# Designing a minibinder for pyridoxamine 5'-phosphate oxidase

The target is pyridoxamine 5'-phosphate oxidase from *Nocardioides*.

Target sequence: MLHHRDLSPDECLAHLREAEVGRMAVSTPGGPHIVPLTYVLHDGRVVVRTSPWSIVGTHAREGLVAFEVDALDVASRSGWSVVVRGRGEFVTDPARLAAVRECWPVPWAAGTRTLVVALPTTDVTGRTFGASSIAHSA

Starting binder sequence: QEEEEELDIERVKRLFQENLRTIRALAREAGGSSEDSLREMIKELLEEFKKRHPNADPKILNELEDMAKEFLKEVEEQQ

Predicted structure:
Amino acid sequence: MLHHRDLSPDECLAHLREAEVGRMAVSTPGGPHIVPLTYVLHDGRVVVRTSPWSIVGTHAREGLVAFEVDALDVASRSGWSVVVRGRGEFVTDPARLAAVRECWPVPWAAGTRTLVVALPTTDVTGRTFGASSIAHSA
Amino acid sequence: QEEEEELDIERVKRLFQENLRTIRALAREAGGSSEDSLREMIKELLEEFKKRHPNADPKILNELEDMAKEFLKEVEEQQ
Repeated sequence: MLHHRDLSPDECLAHLREAEVGRMAVSTPGGPHIVPLTYVLHDGRVVVRTSPWSIVGTHAREGLVAFEVDALDVASRSGWSVVVRGRGEFVTDPARLAAVRECWPVPWAAGTRTLVVALPTTDVTGRTFGASSIAHSA
Repeated sequence: QEEEEELDIERVKRLFQENLRTIRALAREAGGSSEDSLREMIKELLEEFKKRHPNADPKILNELEDMAKEFLKEVEEQQ
């Protein structure tokens, strides 16, 4: 049977470094929205690019948001999920923008995704499931 | 509670003004004439605003356009 356990913060961060796509949940006066986004983990923050006119651009600083990343393998019945909660911050400093651009996982294309939003990972939780590994001897 | 609706228009303007500064930095990194890239990025943002908010008060778009023109003038004057 599948085994479930909570991930430590370090395990959560390791998984966040391995993936490139997640989903941001934001609250709006019209209700909740979930938006898929490419991201990078940089300097302890989840960083995304979006349009200033998008749901995320408009609402990410207006309240708490959540960002979720997962990987699921149906064949092995294993996977993990990580959720970061917090308040978004805009990255506006040119030096910080350049640093984020250097580690961006895909080409930094021109276009309307000109708003860079960072979410601190100080509130991170996660779970894993699948075939158990043998625990280390104490 | 959030500052309701009194500043929705003002929030849009502040967001755009802040984003103009980041757009300038991003245009320099795009690898071409930074000024031409900056103009194209701003044009695309204003077209996106029109698409997303077709029923918005026309004065809002006019103000965004004026902000963009003033910003581009400042960029040219800093050459």

All structures and binding outcomes here are computed predictions, not measurements.

## Contacts on binder helices 1 and 2

Q: What follows from changing binder arginine 11 to asparagine and glutamate 48 to aspartate?

A: Computed binding holds about level, so the parent sequence stays. Asn11 gives up the salt bridge to target Glu62. The shorter Asp48 keeps its hydrogen bond to target Ser51 and its contact with Trp53, but loses the bond to Thr112. Binder Leu45 gains contact with that tryptophan, perhaps offsetting the losses.

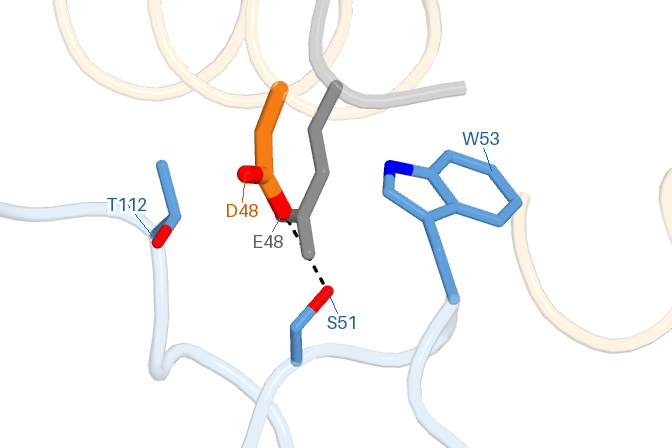
Binder glutamate 48 (gray, old) to aspartate (orange, new), with target Ser51, Trp53 and Thr112 in blue. Here and below, any dashes link polar atoms that lie close in one sampled model; a bond that most other predictions lack is treated as absent in the text.

Q: How does a mutant with binder leucine 26 to phenylalanine and arginine 52 to phenylalanine fare?

A: Predicted binding is essentially unchanged, and neither swap is kept. Phe26 still meets target Trp108 but trades Thr114 for Leu97. Phe52 lies against target Trp53 and Ser54 as arginine did, suggesting that this contact needs no charge.

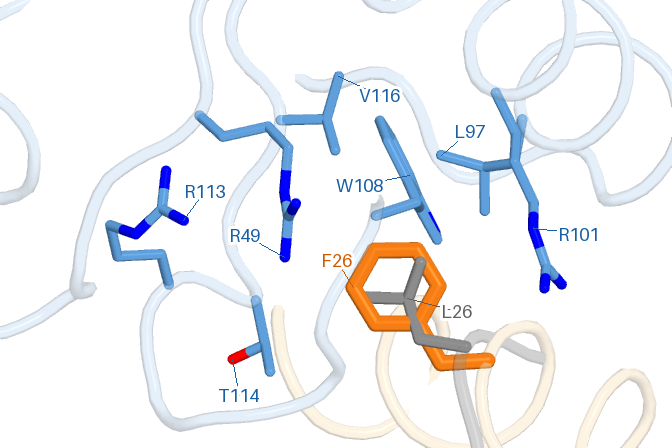
Binder leucine 26 to phenylalanine, near target Leu97, Trp108 and Thr114.

## The middle of helix 1

Q: What about binder asparagine 19 to leucine with histidine 53 to valine?

A: The modelled interaction gets much weaker, with no reliable placement of the binder. Asn19 rests against target Pro52 and hydrogen-bonds to Thr114, including its backbone. Leucine's side chain cannot make such bonds, a likely cause, although binder His53, which grazed target Trp53, changes too.

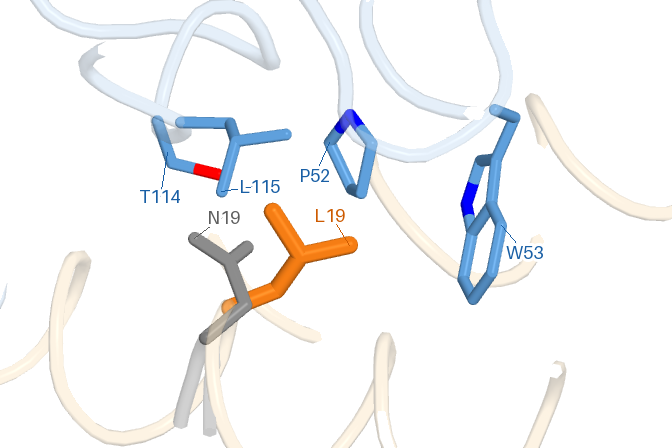
Binder asparagine 19 to leucine, overlaid on the parent's pose, with target Pro52 and Thr114.

Q: Binder asparagine 19 to methionine comes with glutamate 77 to alanine. What is the effect?

A: Computed binding goes down, and the pose is uncertain. Glu77 had no lasting target contact, so suspicion falls on Met19, which is flexible but lacks the amide that bonded to target Thr114.

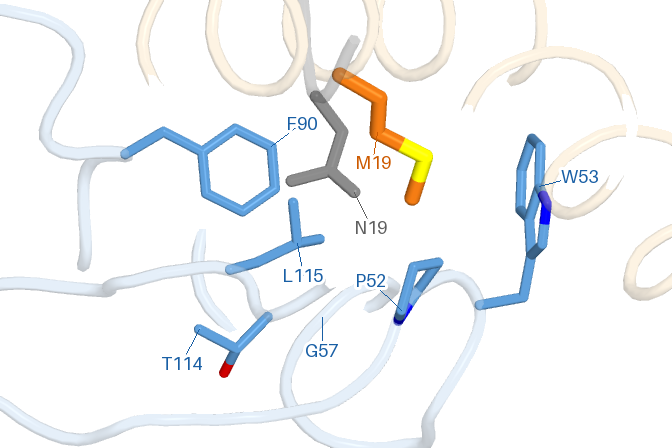
Binder asparagine 19 to methionine, near target Pro52, Thr114 and Leu115.

## Around target Glu62 and Trp53

Q: What do binder arginine 11 to lysine and lysine 51 to serine do?

A: This mutant is predicted to bind more tightly and becomes the parent sequence. Lys11 keeps the salt bridge to target Glu62, lies against Thr58 and hydrogen-bonds to its backbone. Binder Leu15 loses contact with target Pro52. Position 51 has no steady contact either way, so lysine is the likelier, though untested, source of the gain.

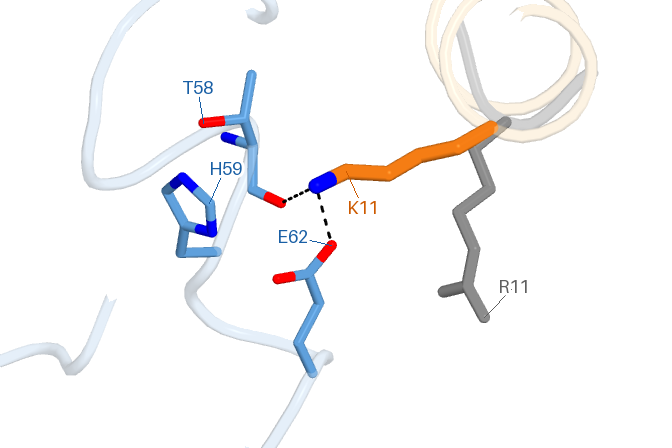
Binder arginine 11 to lysine, with target Thr58, His59 and Glu62.

Q: How does the complex respond to binder phenylalanine 16 to tyrosine and leucine 45 to phenylalanine?

A: The pair is predicted to destabilize it greatly, leaving no dependable pose. Phe16 sat against target Trp53, while Leu45 touched Pro52 and hydrogen-bonded to Trp53 through its own backbone. An added hydroxyl or a bulkier ring might crowd this snug patch.

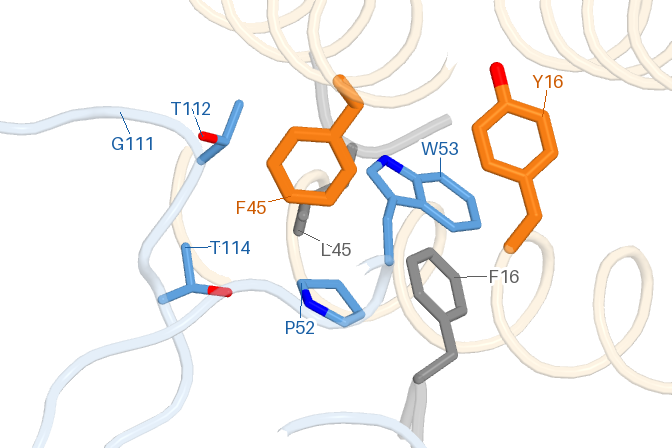
Binder leucine 45 to phenylalanine and phenylalanine 16 to tyrosine, around target Pro52 and Trp53.

Q: And binder glutamate 3 to alanine with glutamate 48 to threonine?

A: Computed binding falls sharply, and the binder's position is unresolved. Glu3 only brushed target His33, whereas Glu48 hydrogen-bonded to Ser51 and Thr112. Since aspartate was tolerated at 48, the short, branched threonine may fail for lack of a carboxylate that reaches the serine.

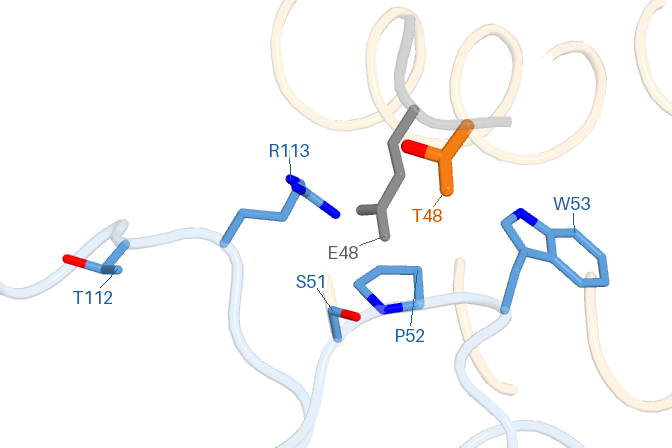
Binder glutamate 48 to threonine, beside target Ser51, Trp53 and Thr112.

Q: What comes of combining binder phenylalanine 16 to valine, asparagine 19 to methionine and glutamate 48 to aspartate?

A: The combination is expected to hurt badly and yields no trustworthy pose. Valine offers target Trp53 much less surface than a ring, and methionine again removes the amide facing Thr114. Asp48, tolerated earlier, is the least likely cause.

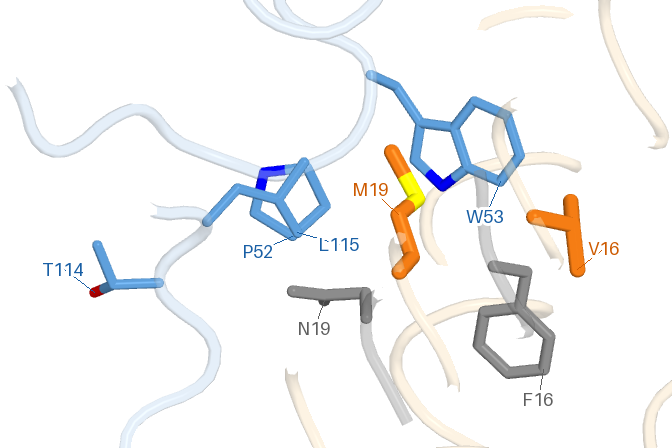
Binder asparagine 19 to methionine and phenylalanine 16 to valine, near target Trp53 and Thr114.

## Helix 1 and the surface around target Leu97

Q: What happens with binder asparagine 19 to isoleucine, alanine 25 to valine and arginine 28 to glutamate?

A: The modelled interaction gets weaker. Ile19 touches target Pro52 and Leu115 but makes no hydrogen bonds to Thr114. Val25 meets target Pro94 as alanine did, and position 28 stays clear of the target. Nonpolar contact seems a poor substitute for asparagine's bonds.

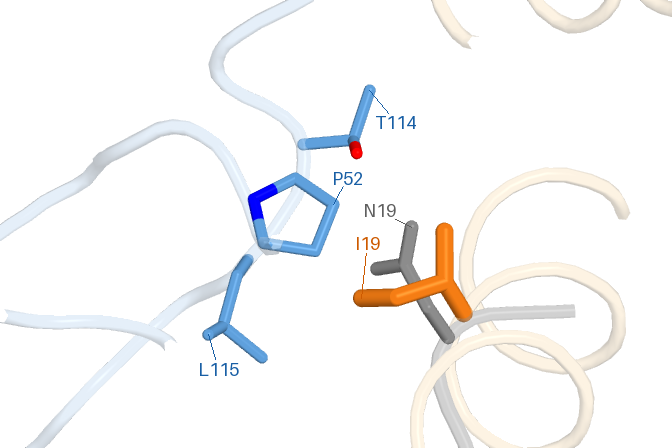
Binder asparagine 19 to isoleucine, with target Pro52, Thr114 and Leu115.

Q: Where do binder glutamate 29 to methionine and glutamate 48 to aspartate lead?

A: Computed binding goes up, and both swaps join the parent sequence. Met29 keeps the backbone hydrogen bond to target Arg101 and the contact with Ala98, and extends its packing to Leu97 and Arg101. Its long, nonpolar chain plausibly suits this surface. Asp48 again holds target Ser51 while losing the Thr112 bond, and binder Leu45 gains contact with target Trp53. The swaps may share the credit.

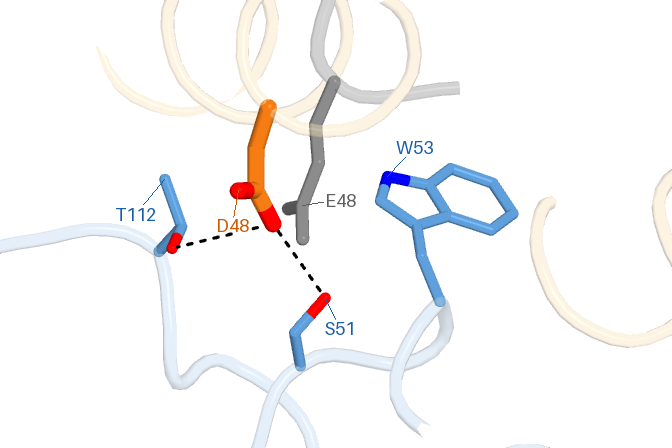
Binder glutamate 48 to aspartate, beside target Ser51, Trp53 and Thr112.

Q: What is the result of binder glutamate 5 to histidine and threonine 22 to isoleucine?

A: The mutant is predicted to bind more weakly. Thr22 touched target Leu97, and isoleucine also reaches Thr92 and Leu115, while position 5 makes no steady contact. These contacts do not explain the decline.

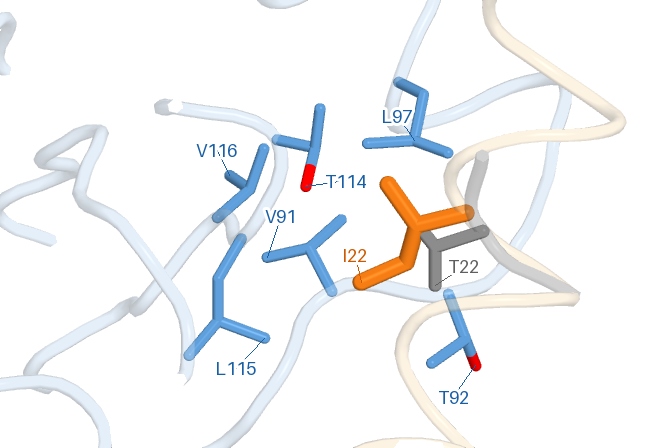
Binder threonine 22 to isoleucine, near target Thr92, Leu97 and Leu115.

Q: How about binder threonine 22 to leucine with alanine 30 to glutamate?

A: The modelled interaction gets far weaker. Leu22 adds contact with target Leu115, and Glu30 merely skims Arg101, as alanine did. Meanwhile binder Asn19 loses its packing and backbone hydrogen bond with target Thr114, and binder Leu15 leaves target Thr58. The larger residue at 22 may nudge the helix out of position.

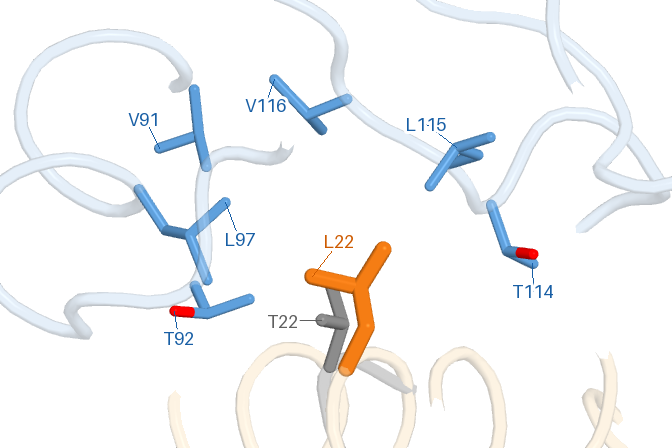
Binder threonine 22 to leucine, near target Leu97, Thr114 and Leu115.

Q: What changes with binder glutamate 4 to lysine and methionine 29 to tyrosine?

A: These swaps are expected to hurt. Tyr29 still meets target Ala98 and Arg101, but loses Leu97 and the backbone hydrogen bond to Arg101. Position 4 has no steady contact, so the stiff ring probably fits less well than methionine.

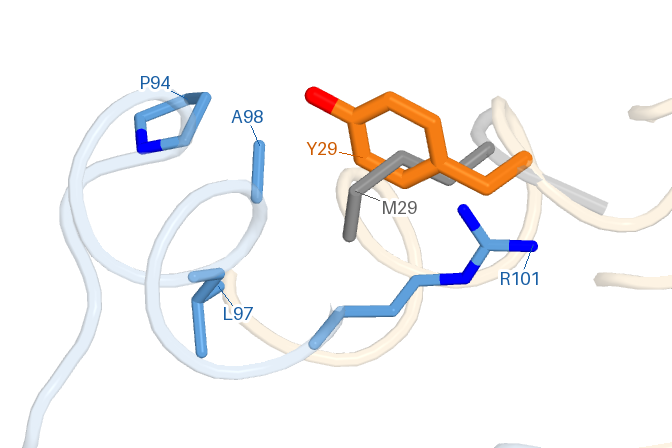
Binder methionine 29 to tyrosine, with target Leu97, Ala98 and Arg101.

## Helix 1 and the binder's loops

Q: What do binder glutamate 5 to histidine, phenylalanine 16 to valine and asparagine 19 to methionine do together?

A: Computed binding drops steeply, without a credible pose. Glu5 had no regular target partner. The other swaps repeat an earlier pairing, removing both the ring against target Trp53 and the amide bonded to Thr114, which probably accounts for the drop.

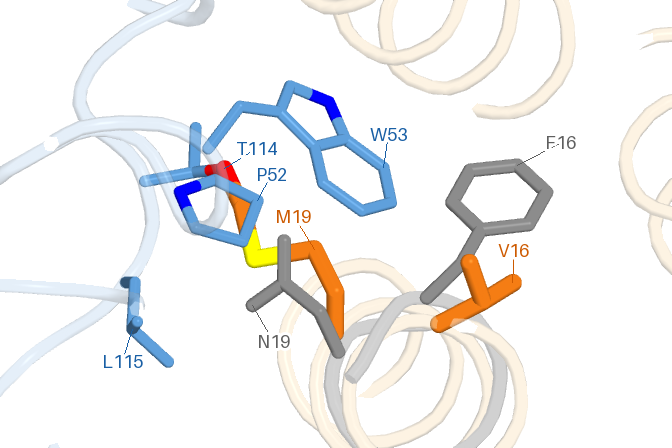
Binder asparagine 19 to methionine and phenylalanine 16 to valine, beside target Pro52, Trp53 and Thr114.

Q: How do binder threonine 22 to phenylalanine, isoleucine 23 to leucine and methionine 29 to alanine fare?

A: They are predicted to destabilize the complex severely, and the binder cannot be placed with confidence. Phe22 adds bulk beside target Leu97, Leu23 reshapes a side chain that touched Thr114, and Ala29 is too short to match methionine's reach. Any of these could contribute.

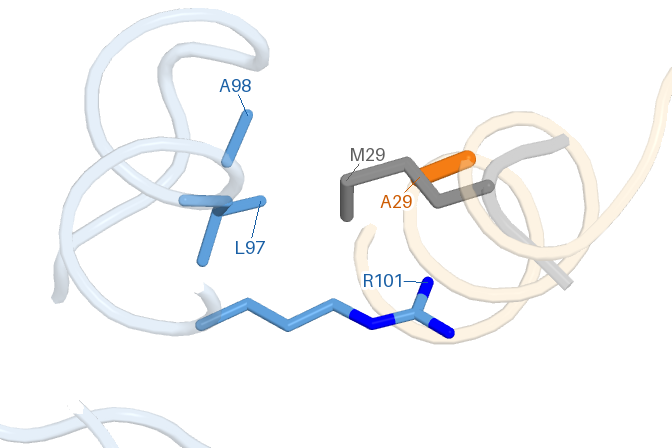
Binder methionine 29 to alanine, overlaid on the parent's pose, with target Leu97, Ala98 and Arg101.

Q: What follows from binder leucine 7 to isoleucine, alanine 30 to glutamate and glutamate 40 to arginine?

A: The modelled interaction gets stronger, and this mutant becomes the parent sequence. Ile7 has no steady target contact, while Glu30 and Arg40 only graze target Ala110, so the contacts offer little explanation. Glu30's presence here does suggest that Leu22 drove the earlier decline when the two were paired.

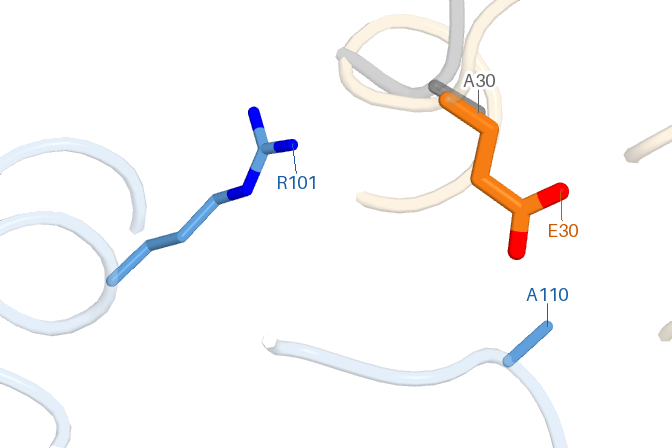
Binder alanine 30 to glutamate, near target Arg101 and Ala110.

## What the target wants from a binder

That mutant is the best overall, predicted to bind far more tightly than the starting design and with a confidently modelled interface. It carries Ile7, Lys11, Met29, Glu30, Arg40, Asp48 and Ser51.

Final binder sequence: QEEEEEIDIEKVKRLFQENLRTIRALARMEGGSSEDSLRRMIKELLEDFKSRHPNADPKILNELEDMAKEFLKEVEEQQ

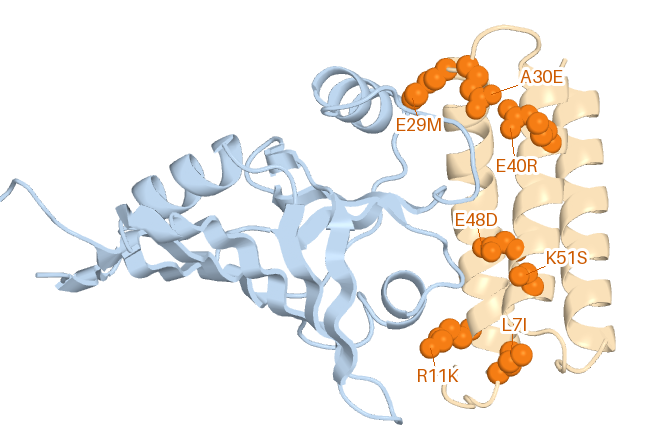
The final complex, with the target pale blue, the binder pale orange and side chains that differ from the start as orange spheres.

The predictions favor surrounding target Trp53 with binder Val12, Phe16, Leu45, Phe49, Arg52 and Leu64, and keeping binder Asn19 to hydrogen-bond with target Thr114. They also favor lysine at binder position 11 for target Thr58 and Glu62, a carboxylate at 48 for Ser51, and flexible methionine at 29 for Leu97, Ala98 and Arg101. Binder Glu18 adds a salt bridge to target Arg61, and binder positions 26 and 52 tolerate phenylalanine.

The predictions argue against nonpolar residues at binder position 19, larger ones than threonine at 22, threonine at 48, and tyrosine or alanine at 29. Mutants that resized Phe16 or enlarged Leu45 also fared poorly. Because swaps always came in groups, these preferences are inferences, best supported at positions 19 and 22.